# Reading a Minibinder Interface, One Substitution at a Time

The target is a nitroreductase family deazaflavin-dependent oxidoreductase from a Gammaproteobacteria bacterium, and the sequence shown may be only one domain of it. The binder is a minibinder of 84 residues, built from five helices.

Target sequence: MHMMISMLTITVTKMKLPEPLFVIINPVMRLVLSSPLHFVASRSLLLMRYRGRRSGIWRTTPLRYVEDGDVFRCFSSRNTQWWRNLEDGAQVTLTVRGKRVDCEAAVVTDQARARALLAAYLEQFPQDAAYHEVSLTPNRQPDPASLERAAANSVVVEARP

Starting binder sequence: MSIKEQLKEFAKENKDTKEFKKYEKVLSKSSLSKEEKLILIGLLLAIAKAYSQNEENAPFVEDFLEILAANPEGLYKILKKVIS

Structure prediction before any mutation:
Amino acid sequence: MHMMISMLTITVTKMKLPEPLFVIINPVMRLVLSSPLHFVASRSLLLMRYRGRRSGIWRTTPLRYVEDGDVFRCFSSRNTQWWRNLEDGAQVTLTVRGKRVDCEAAVVTDQARARALLAAYLEQFPQDAAYHEVSLTPNRQPDPASLERAAANSVVVEARP
Amino acid sequence: MSIKEQLKEFAKENKDTKEFKKYEKVLSKSSLSKEEKLILIGLLLAIAKAYSQNEENAPFVEDFLEILAANPEGLYKILKKVIS
């Protein structure tokens, strides 16, 4: 998701959201993720509640996830800030398929492992490749050469119950 | 002012945006009333704003919004449950 992200994000970030509307967003999203009405988002997106390490303010953000046994993996550009609150490990609360799961979350520090995890993730979610500056082949598979470059600018976070 | 009125007002304040026009077009297929559609546009814009304040997660927010807009009747039922 390269400059197409910027189109929606730029326009929307200029909007002025009244506080009462802000307050209802997380309750609405929690019900969406727990809904039996088959919202597809609940299979590939979670909400992560984390605390800012400097501000102490709790924040909630939607993230794409990959599940491996009990481990949840989330992916980000290094240019973002949310993962920096987790570098030394931190307690987070996930909302996954309608259930709240308390986890210890930390950044994956082994570069070869992080690259392999990024590759597997983008094979499953090629729509996220542009966000990580990874090119797709005509068959919508991650290009190996661009993956090598992108791994340096990407972060993998693992959350364990 | 009620949450429904605030959602309508928020949608109206942003009616000239590409996002408003996109959701208006998508929701035109639903059986919801004109007023209910306007309320949902306000909600979709509010969700987009609430989660994209720092641009960190825009692609995931866009996926959420697309999925929500594809089931407007379900989303409206959820909204009613939250604010009732």
């Amino acid at each position: 998701m390269h400059m197409m992200i910027s189109m929606l994000t730029i326009t929307v970030t200029k909007m002025k959201l009244p506080e009462p509307l802000f307050v209802i967003i997380n309750p609405v999203m929690r019900l969406v993720l727990s809904s039996p009405l088959h919202f597809v988002a609940s299979r590939s997106l979670l909400l992560m509640r984390y605390r800012g390490r400097r501000s102490g303010i709790w924040r909630t953000t939607p993230l794409r996830y990959v599940e491996d046994g009990d481990v949840f993996r989330c992916f980000s550009s290094r240019n973002t800030q949310w993962w920096r609150n987790l570098e030394d490990g931190a307690q987070v609360t996930l909302t996954v398929r309608g259930k709240r799961v308390d986890c210890e979350a930390a950044v994956v520090t082994d570069q070869a492992r992080a690259r392999a995890l990024l590759a597997a993730y983008l094979e499953q979610f090629p729509q996220d490749a542009a966000y990580h500056e990874v090119s797709l082949t005509p068959n919508r598979q991650p290009d190996p050469a661009s993956l090598e470059r992108a791994a340096a600018n990407s972060v993998v976070v693992e959350a364990r119950p | 002012m009620s949450i429904k009125e605030q959602l309508k007002e928020f949608a109206k304040e942003n009616k000239d945006t590409k996002e408003f026009k996109k959701y208006e077009k998508v929701l035109s297929k639903s059986s919801l009333s004109k007023e209910e559609k306007l309320i949902l546009i306000g909600l979709l814009l509010a969700i987009a704003k609430a989660y994209s304040q720092n641009e960190e997660n825009a692609p995931f927010v866009e996926d959420f919004l697309e999925i929500l807009a594809a089931n407007p009747e379900g989303l409206y039922k959820i909204l009613k449950k939250v604010i009732s």

Everything here, structures and binding effects alike, is computed; nothing has been measured.

## The site and the starting interface

The binder sits on a largely greasy surface. The target contributes helical residues from Thr9 to Thr13 and from Pro20 to Val32, a loop from Met15 to Pro18, and strand residues such as Leu45, Leu47 and Thr60 to Arg64.

In the starting model, binder helix 1 lays Ile3, Gln6, Leu7 and Phe10 against the target's Pro20 and Leu21. Helix 3 runs across the middle: Ile47, Ala50 and Tyr51 meet Phe22, Ile25 and Met29, while the side chain of Lys49 hydrogen-bonds to the backbone of Thr13 and Met15. Helix 4 brings Phe60 and Phe64 to the strands, and Asp63 forms a salt bridge with the target's Arg64. Helix 5 rests Ile78 and Val82 on the stretch from Ile24 to Val32. Each step below changes one or two binder residues in the current lead, which at first is this starting design.

## Helices 3 and 4 and the loop between them

In our computational screen, isoleucine in place of Glu56 together with tyrosine in place of Phe64 is predicted to weaken binding. The starting design stays the lead. Glu56, in the loop before helix 4, loses its contact with the target's Thr80 and its backbone hydrogen bond to Tyr131; Ile56 finds no lasting partner. On helix 4, Tyr64 keeps Met29, Ala41 and Leu45 but gives up Leu33 and Pro62. The added hydroxyl may suit these greasy neighbors poorly, though the two changes cannot be separated.

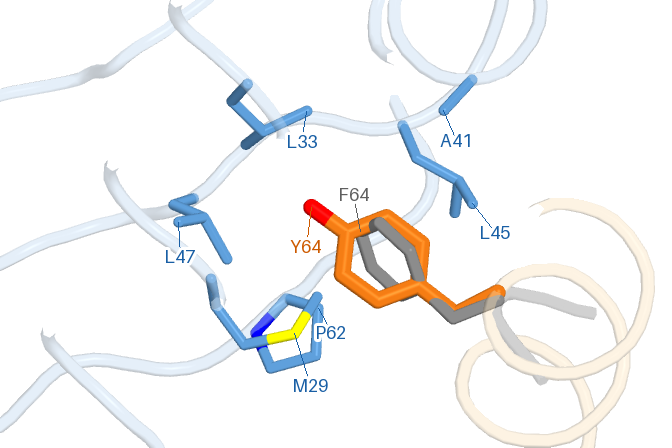
Close-up of tyrosine in place of Phe64, with the old side chain in gray, the new one in orange and the target's Met29, Leu33, Ala41, Leu45, Leu47 and Pro62 in blue. Throughout, dashed lines are the polar contacts of just the one model drawn; the text goes by what most predictions agree on, which may be fewer bonds.

Against the target, arginine in place of Ala50 plus tyrosine in place of Ile67 makes for a worse binder, by prediction, and the lead is unchanged. Arg50, on helix 3, touches the same Phe22 and Ile25 that Ala50 did. Tyr67, on helix 4, leaves Ala41 for Leu37 and Val40 and hydrogen-bonds to the backbone of Leu37. The contacts alone do not explain the loss; one possibility is that a positive charge is costly beside Phe22 and Ile25.

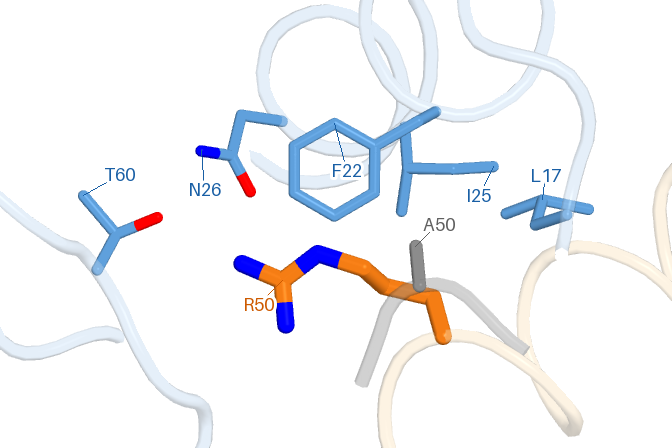
Close-up of arginine in place of Ala50, with the target's Leu17, Phe22, Ile25, Asn26 and Thr60.

Relative to the current lead, tryptophan in place of Ala46 combined with glutamate in place of Ala58 probably binds far worse, so neither is kept. Ala46, on helix 3, only grazes the target's Leu17 and Ile25, and Ala58, in the loop before helix 4, only grazes Ile5 and Thr9. Neither new side chain can be placed reliably in the model, so its contacts offer no explanation. The sheer bulk of tryptophan may be part of the problem.

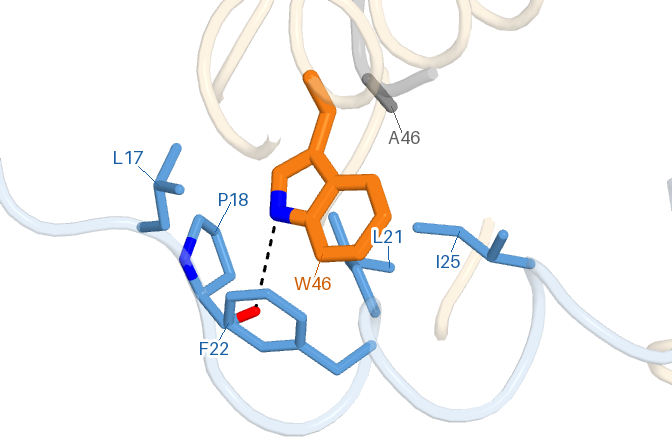
Close-up of tryptophan in place of Ala46, with the target's Leu17, Pro18, Leu21, Phe22 and Ile25.

## Helix 3 and its neighbors

The variant with phenylalanine in place of Leu43 is predicted to gain affinity for the target, and it becomes the current lead. Leu43, on helix 3, has only marginal contact with the target's Ile24 and Ile25. Phe43 packs firmly against both and also reaches Val28 and Met29. Elsewhere, Gln53 gains a hydrogen bond to the target's Tyr50, while Ile3, Ile47 and Ala50 each lose a contact. A larger, aromatic side chain probably covers more of this greasy patch.

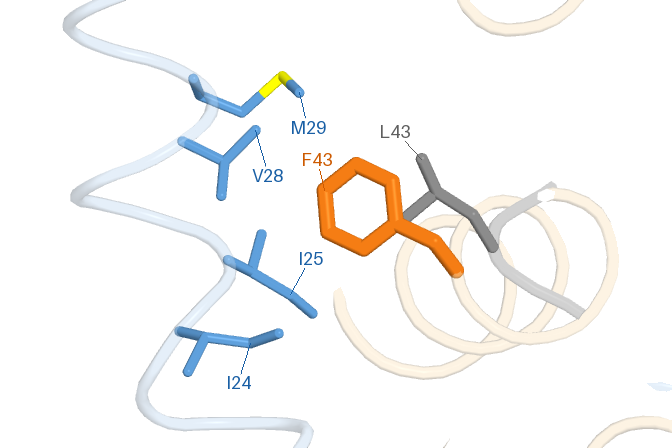
Close-up of phenylalanine in place of Leu43, with the target's Ile24, Ile25, Val28 and Met29.

In our computational screen, methionine in place of Glu19 along with isoleucine in place of Phe64 is predicted to weaken binding greatly. The Phe43 design remains the lead. Met19, on helix 2, actually settles more closely on the target's Leu8, Thr11 and Val12 than Glu19 did. On helix 4, Ile64 keeps Pro62 and gains Leu45 but loses Met29 and Leu47. The smaller, non-aromatic side chain may cover too little here, although the pairing leaves that unproven.

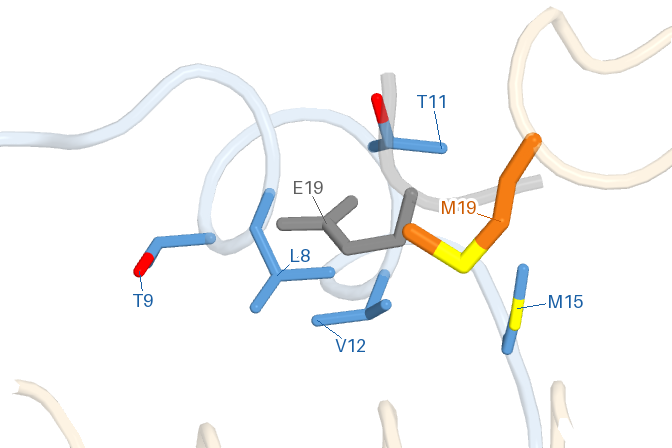
Close-up of methionine in place of Glu19, with the target's Leu8, Thr9, Thr11, Val12 and Met15.

Against the target, methionine in place of Ala50 makes for a much worse binder, according to the model, and the lead stands. Met50 keeps the contact with the target's Phe22 and adds one with Ile25. At the same time, Phe43 loses Met29, Tyr51 loses Ile25 and Phe60 loses Pro62. The longer side chain possibly crowds its neighbors, so that a local gain comes at the expense of contacts around it.

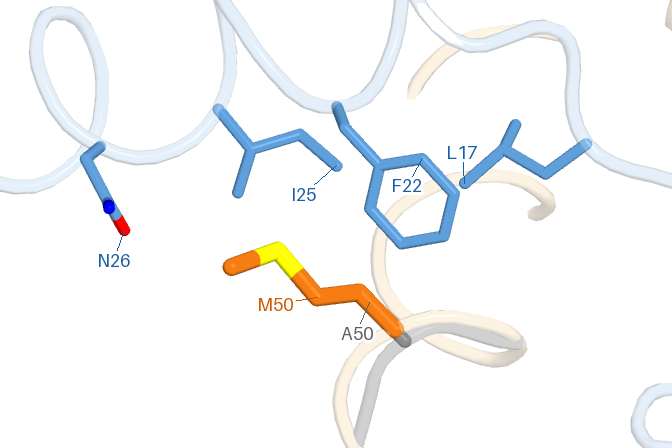
Close-up of methionine in place of Ala50, with the target's Leu17, Phe22, Ile25 and Asn26.

Relative to the current lead, leucine in place of Asn57 probably binds far worse, and it is not carried forward. Asn57, in the loop after helix 3, hydrogen-bonds to the target's Thr61. Leu57 packs against Pro62 instead, and nearby Tyr51 lets go of both Thr60 and Pro62. A leucine side chain cannot form a hydrogen bond, which may leave polar Thr61 poorly matched.

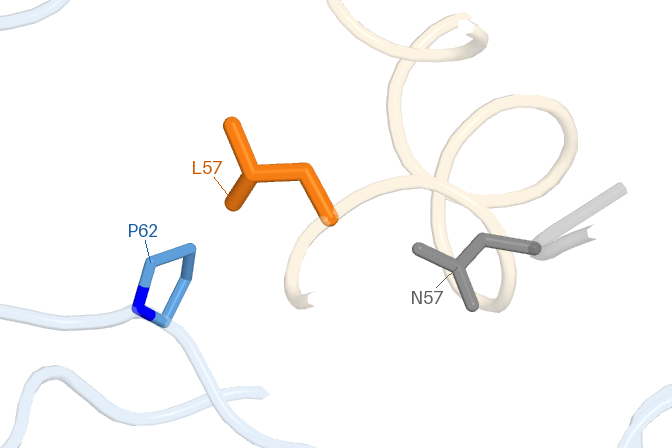
Close-up of leucine in place of Asn57, with the old binder laid onto the new pose and the target's Pro62 drawn.

## Helix 1 and the middle of helix 3

The variant with leucine in place of Gln6 and valine in place of Leu68 is predicted to lose much of its affinity for the target; the lead does not change. Leu6, on helix 1, holds the same Pro20 and Leu21 as Gln6. On helix 4, Leu68 touches Met29, whereas Val68 has no lasting contact, perhaps because it is shorter. The whole binder also settles differently, and Gln53 loses its hydrogen bond to Tyr50, so the blame cannot be assigned to either substitution.

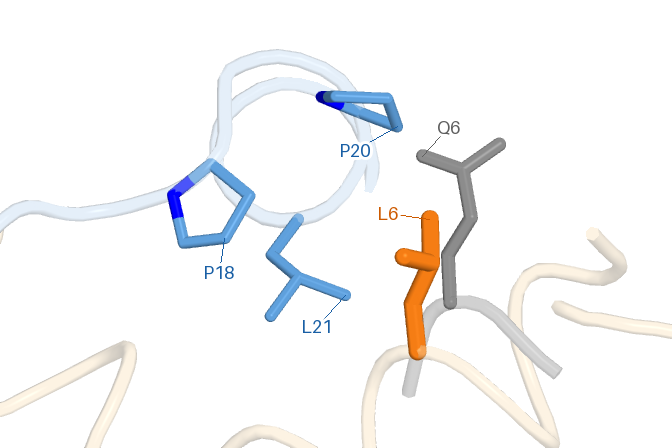
Close-up of leucine in place of Gln6, with the target's Pro18, Pro20 and Leu21.

In our computational screen, alanine in place of Leu7 with serine in place of Ala50 is predicted to weaken binding greatly, leaving the lead as it was. Leu7, on helix 1, packs against the target's Leu21, which Ala7 scarcely reaches. On helix 3, Ser50 likewise loosens the contact with Phe22. Losing greasy surface at Leu21 is a plausible cause, but the binder also shifts and the two changes come together.

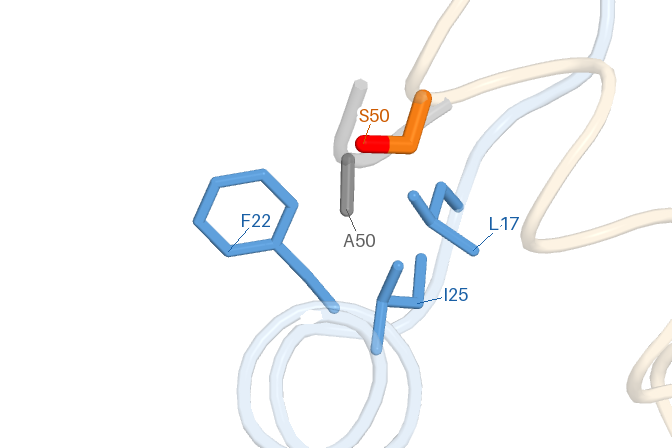
Close-up of serine in place of Ala50, with the target's Leu17, Phe22 and Ile25.

Against the target, tryptophan in place of Ile47 makes for a far worse binder, by prediction, and Ile47 is retained in the lead. On helix 3, Trp47 keeps Ile25 and adds Met29. Yet the binder moves on the surface: Gln6 loses Pro20, Phe43 loses Met29 and Tyr51 loses Ile25. The much larger side chain may force this rearrangement.

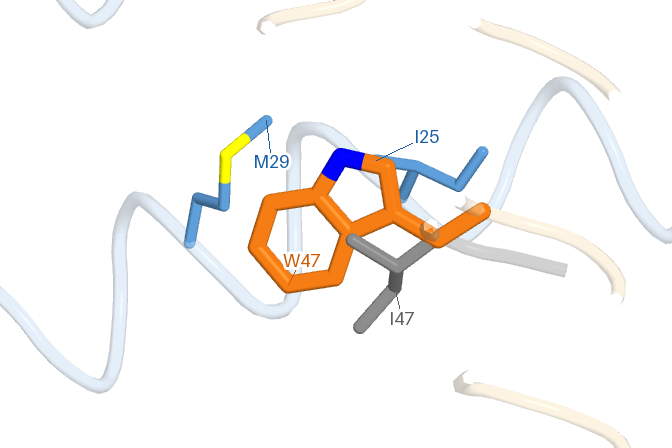
Close-up of tryptophan in place of Ile47, with the old binder laid onto the new pose and the target's Ile25 and Met29 drawn.

## The outer helices, 5 and 1

Relative to the current lead, histidine in place of Leu79 probably binds far worse, and the lead is kept. Leu79, on helix 5, lies at the edge of contact with the target's Ile24 and Val28. His79 has no reliably modeled position, so its contacts cannot settle the matter. A more polar ring may simply be a poor match for two greasy residues.

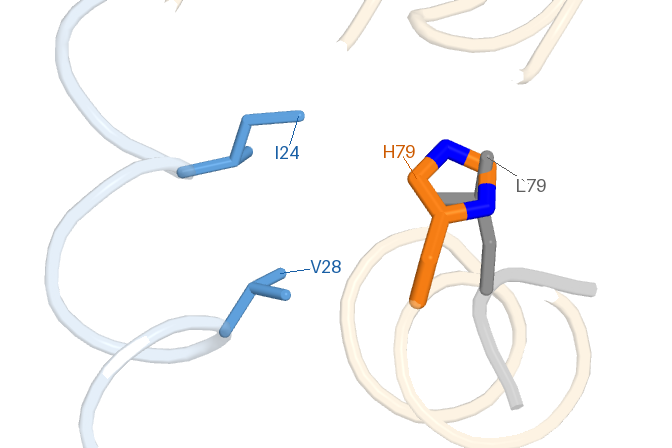
Close-up of histidine in place of Leu79, with the target's Ile24 and Val28.

The variant with aspartate in place of Phe10 and proline in place of Glu19 is predicted to lose affinity for the target, and the lead stays put. On helix 1, Phe10 spans Met15, Leu17, Pro18 and Leu21; Asp10 keeps only Leu17 and Pro18. Pro19, on helix 2, gains firmer contact with Leu8 and Thr11. Replacing a large aromatic ring with a small charged group probably costs greasy contact, though proline's share is unknown.

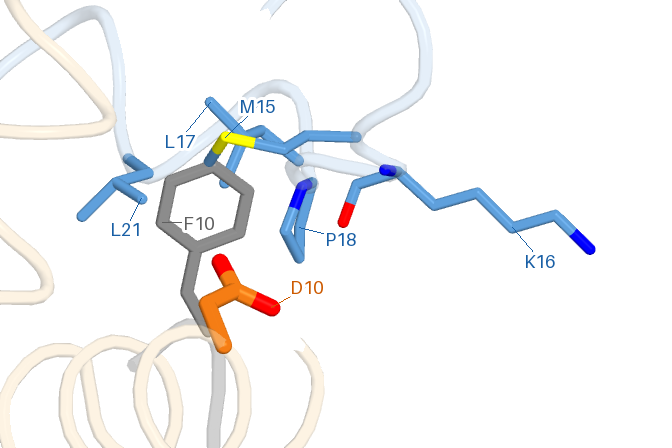
Close-up of aspartate in place of Phe10, with the target's Met15, Lys16, Leu17, Pro18 and Leu21.

## Positions 47 and 50, 6 and 57

In our computational screen, methionine in place of Ile47 together with glycine in place of Ala50 is predicted to weaken binding greatly. The lead is unchanged. On helix 3, Met47 trades the target's Ile25 for Met29, and Gly50 has only slight contact with Phe22. Phe43 and Tyr51 also lose Ile25 as the binder shifts. Glycine has no side chain with which to cover Phe22, which may contribute, but the pair cannot be untangled.

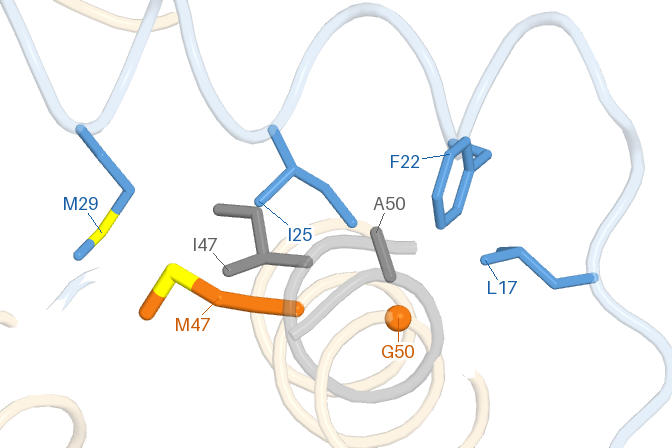
Close-up of glycine in place of Ala50 and methionine in place of Ile47, with the target's Leu17, Phe22, Ile25 and Met29.

Against the target, methionine in place of Gln6 plus lysine in place of Asn57 makes for a much worse binder, in the model's estimate, and neither enters the lead. Met6 still packs against Pro20 and Leu21. Lys57 has no lasting contact, so the hydrogen bond from Asn57 to the target's Thr61 is gone, and Tyr51 again loses Thr60 and Pro62. The missing polar contact may matter, though both substitutions are present.

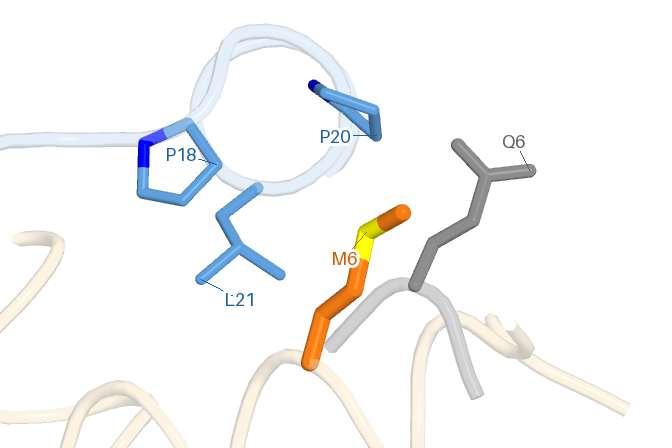
Close-up of methionine in place of Gln6, with the target's Pro18, Pro20 and Leu21.

## From helix 4 to helix 5

Relative to the current lead, tyrosine in place of Ile67 probably binds far worse, this time as a lone substitution, and Ile67 stays. On helix 4, Ile67 packs against the target's Phe39 and Ser42. Tyr67 moves to His38, Val40 and Ala41 and hydrogen-bonds to the backbone of His38, while Gln53 loses its bond to Tyr50. The new contacts look favorable on paper, so they do not explain the result; the extra bulk may carry a cost.

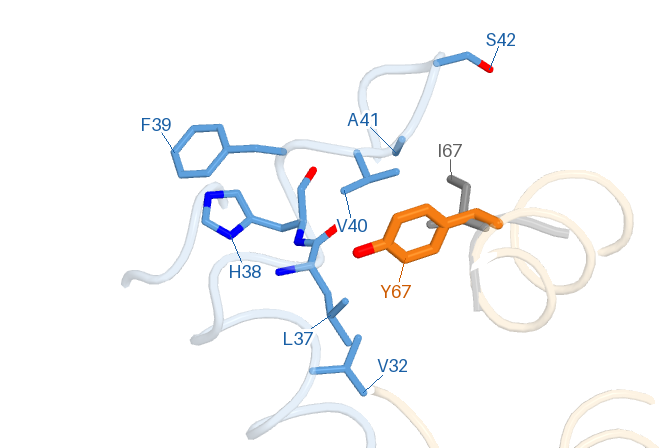
Close-up of tyrosine in place of Ile67, with the target's Val32, Leu37, His38, Phe39, Val40, Ala41 and Ser42.

The variant with valine in place of Ala48 is predicted to lose affinity for the target, and the lead remains. Ala48, on helix 3, packs against the target's Val12, but Val48 keeps no lasting contact. The binder shifts, with Gln6 losing Leu21 and Tyr51 losing Ile25, while Phe60 gains Met29. Even this small increase in size may be too much for a close approach.

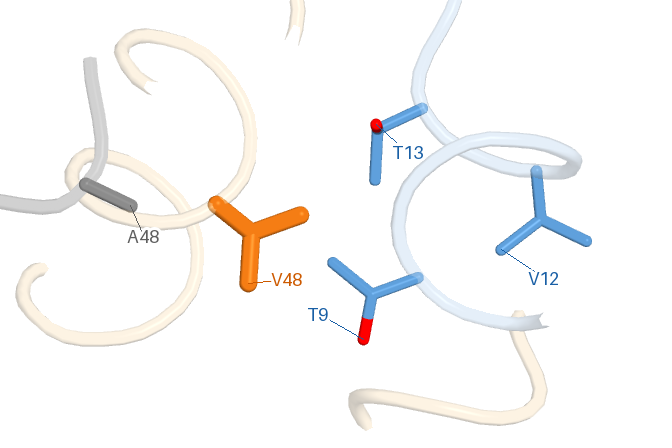
Close-up of valine in place of Ala48, with the target's Thr9, Val12 and Thr13.

In our computational screen, histidine in place of Ala58 along with methionine in place of Ile78 is predicted to strengthen binding, and the pair joins Phe43 in the lead. Ala58 packs against the target's Ile5, Leu8 and Thr9; His58 instead hydrogen-bonds to Thr61. Asn57 gives up its own bond to Thr61, but Tyr51 adds one from its backbone. On helix 5, Met78 keeps Leu31 and Val32 and loses Leu37. The added polar contact at Thr61 may help, but methionine's share cannot be separated.

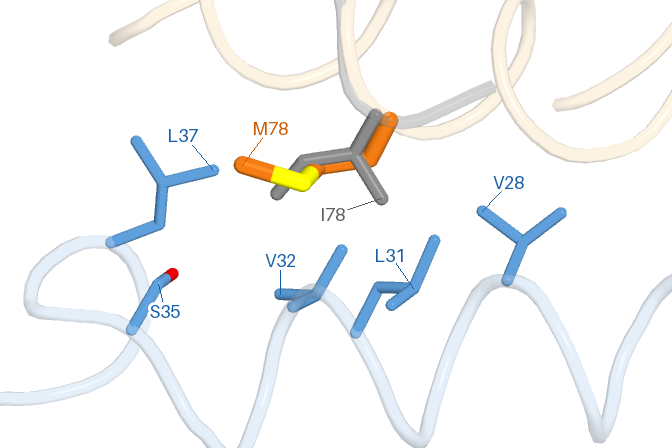
Close-up of methionine in place of Ile78, with the target's Val28, Leu31, Val32, Ser35 and Leu37.

## The best design and what this target wants

The best design overall carries phenylalanine at 43, histidine at 58 and methionine at 78, and is predicted to bind far better than the starting design.

Final binder sequence: MSIKEQLKEFAKENKDTKEFKKYEKVLSKSSLSKEEKLILIGFLLAIAKAYSQNEENHPFVEDFLEILAANPEGLYKMLKKVIS

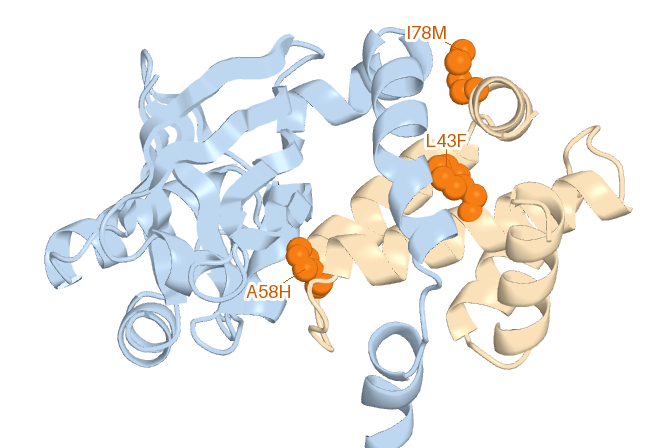
The whole final complex, with the target in pale blue, the binder in pale orange and the side chains that differ from the start as orange spheres.

The predictions favor a greasy binder face with a few well-placed polar contacts. The clearest single lesson is at position 43, where a large aromatic side chain covers Ile24, Ile25 and Val28. Its contact with Met29 is absent from the final model, so that contact does not appear essential.

Size matters along helix 3. Alanine is favored at 50, where methionine alone fares far worse and arginine, serine and glycine each fail to help in combination. Alanine is also favored at 48, and isoleucine at 47, where tryptophan alone is strongly disfavored. On helix 4, isoleucine suits position 67 better than tyrosine. Phenylalanine at 64 is the safer choice beside Met29, Leu45, Leu47 and Pro62, although both alternatives were tried only alongside other changes.

Helix 1 seems to want greasy bulk at 7 and 10, facing Leu21 and the Met15 to Pro18 loop; this too rests on paired substitutions. Glutamine at 6 already packs well on Pro20 and Leu21, and greasier replacements bring no demonstrated gain. On helix 5, leucine is preferred to histidine at 79, while methionine is acceptable at 78 in the company of His58.

Finally, Thr61 appears to want a hydrogen-bonding partner. Asn57 serves in the earlier designs, and His58 and the Tyr51 backbone do so in the final one. The predictions advise against leaving Thr61 without such a partner, placing charge against the greasy patches, or adding bulk to helix 3 where the fit is already close.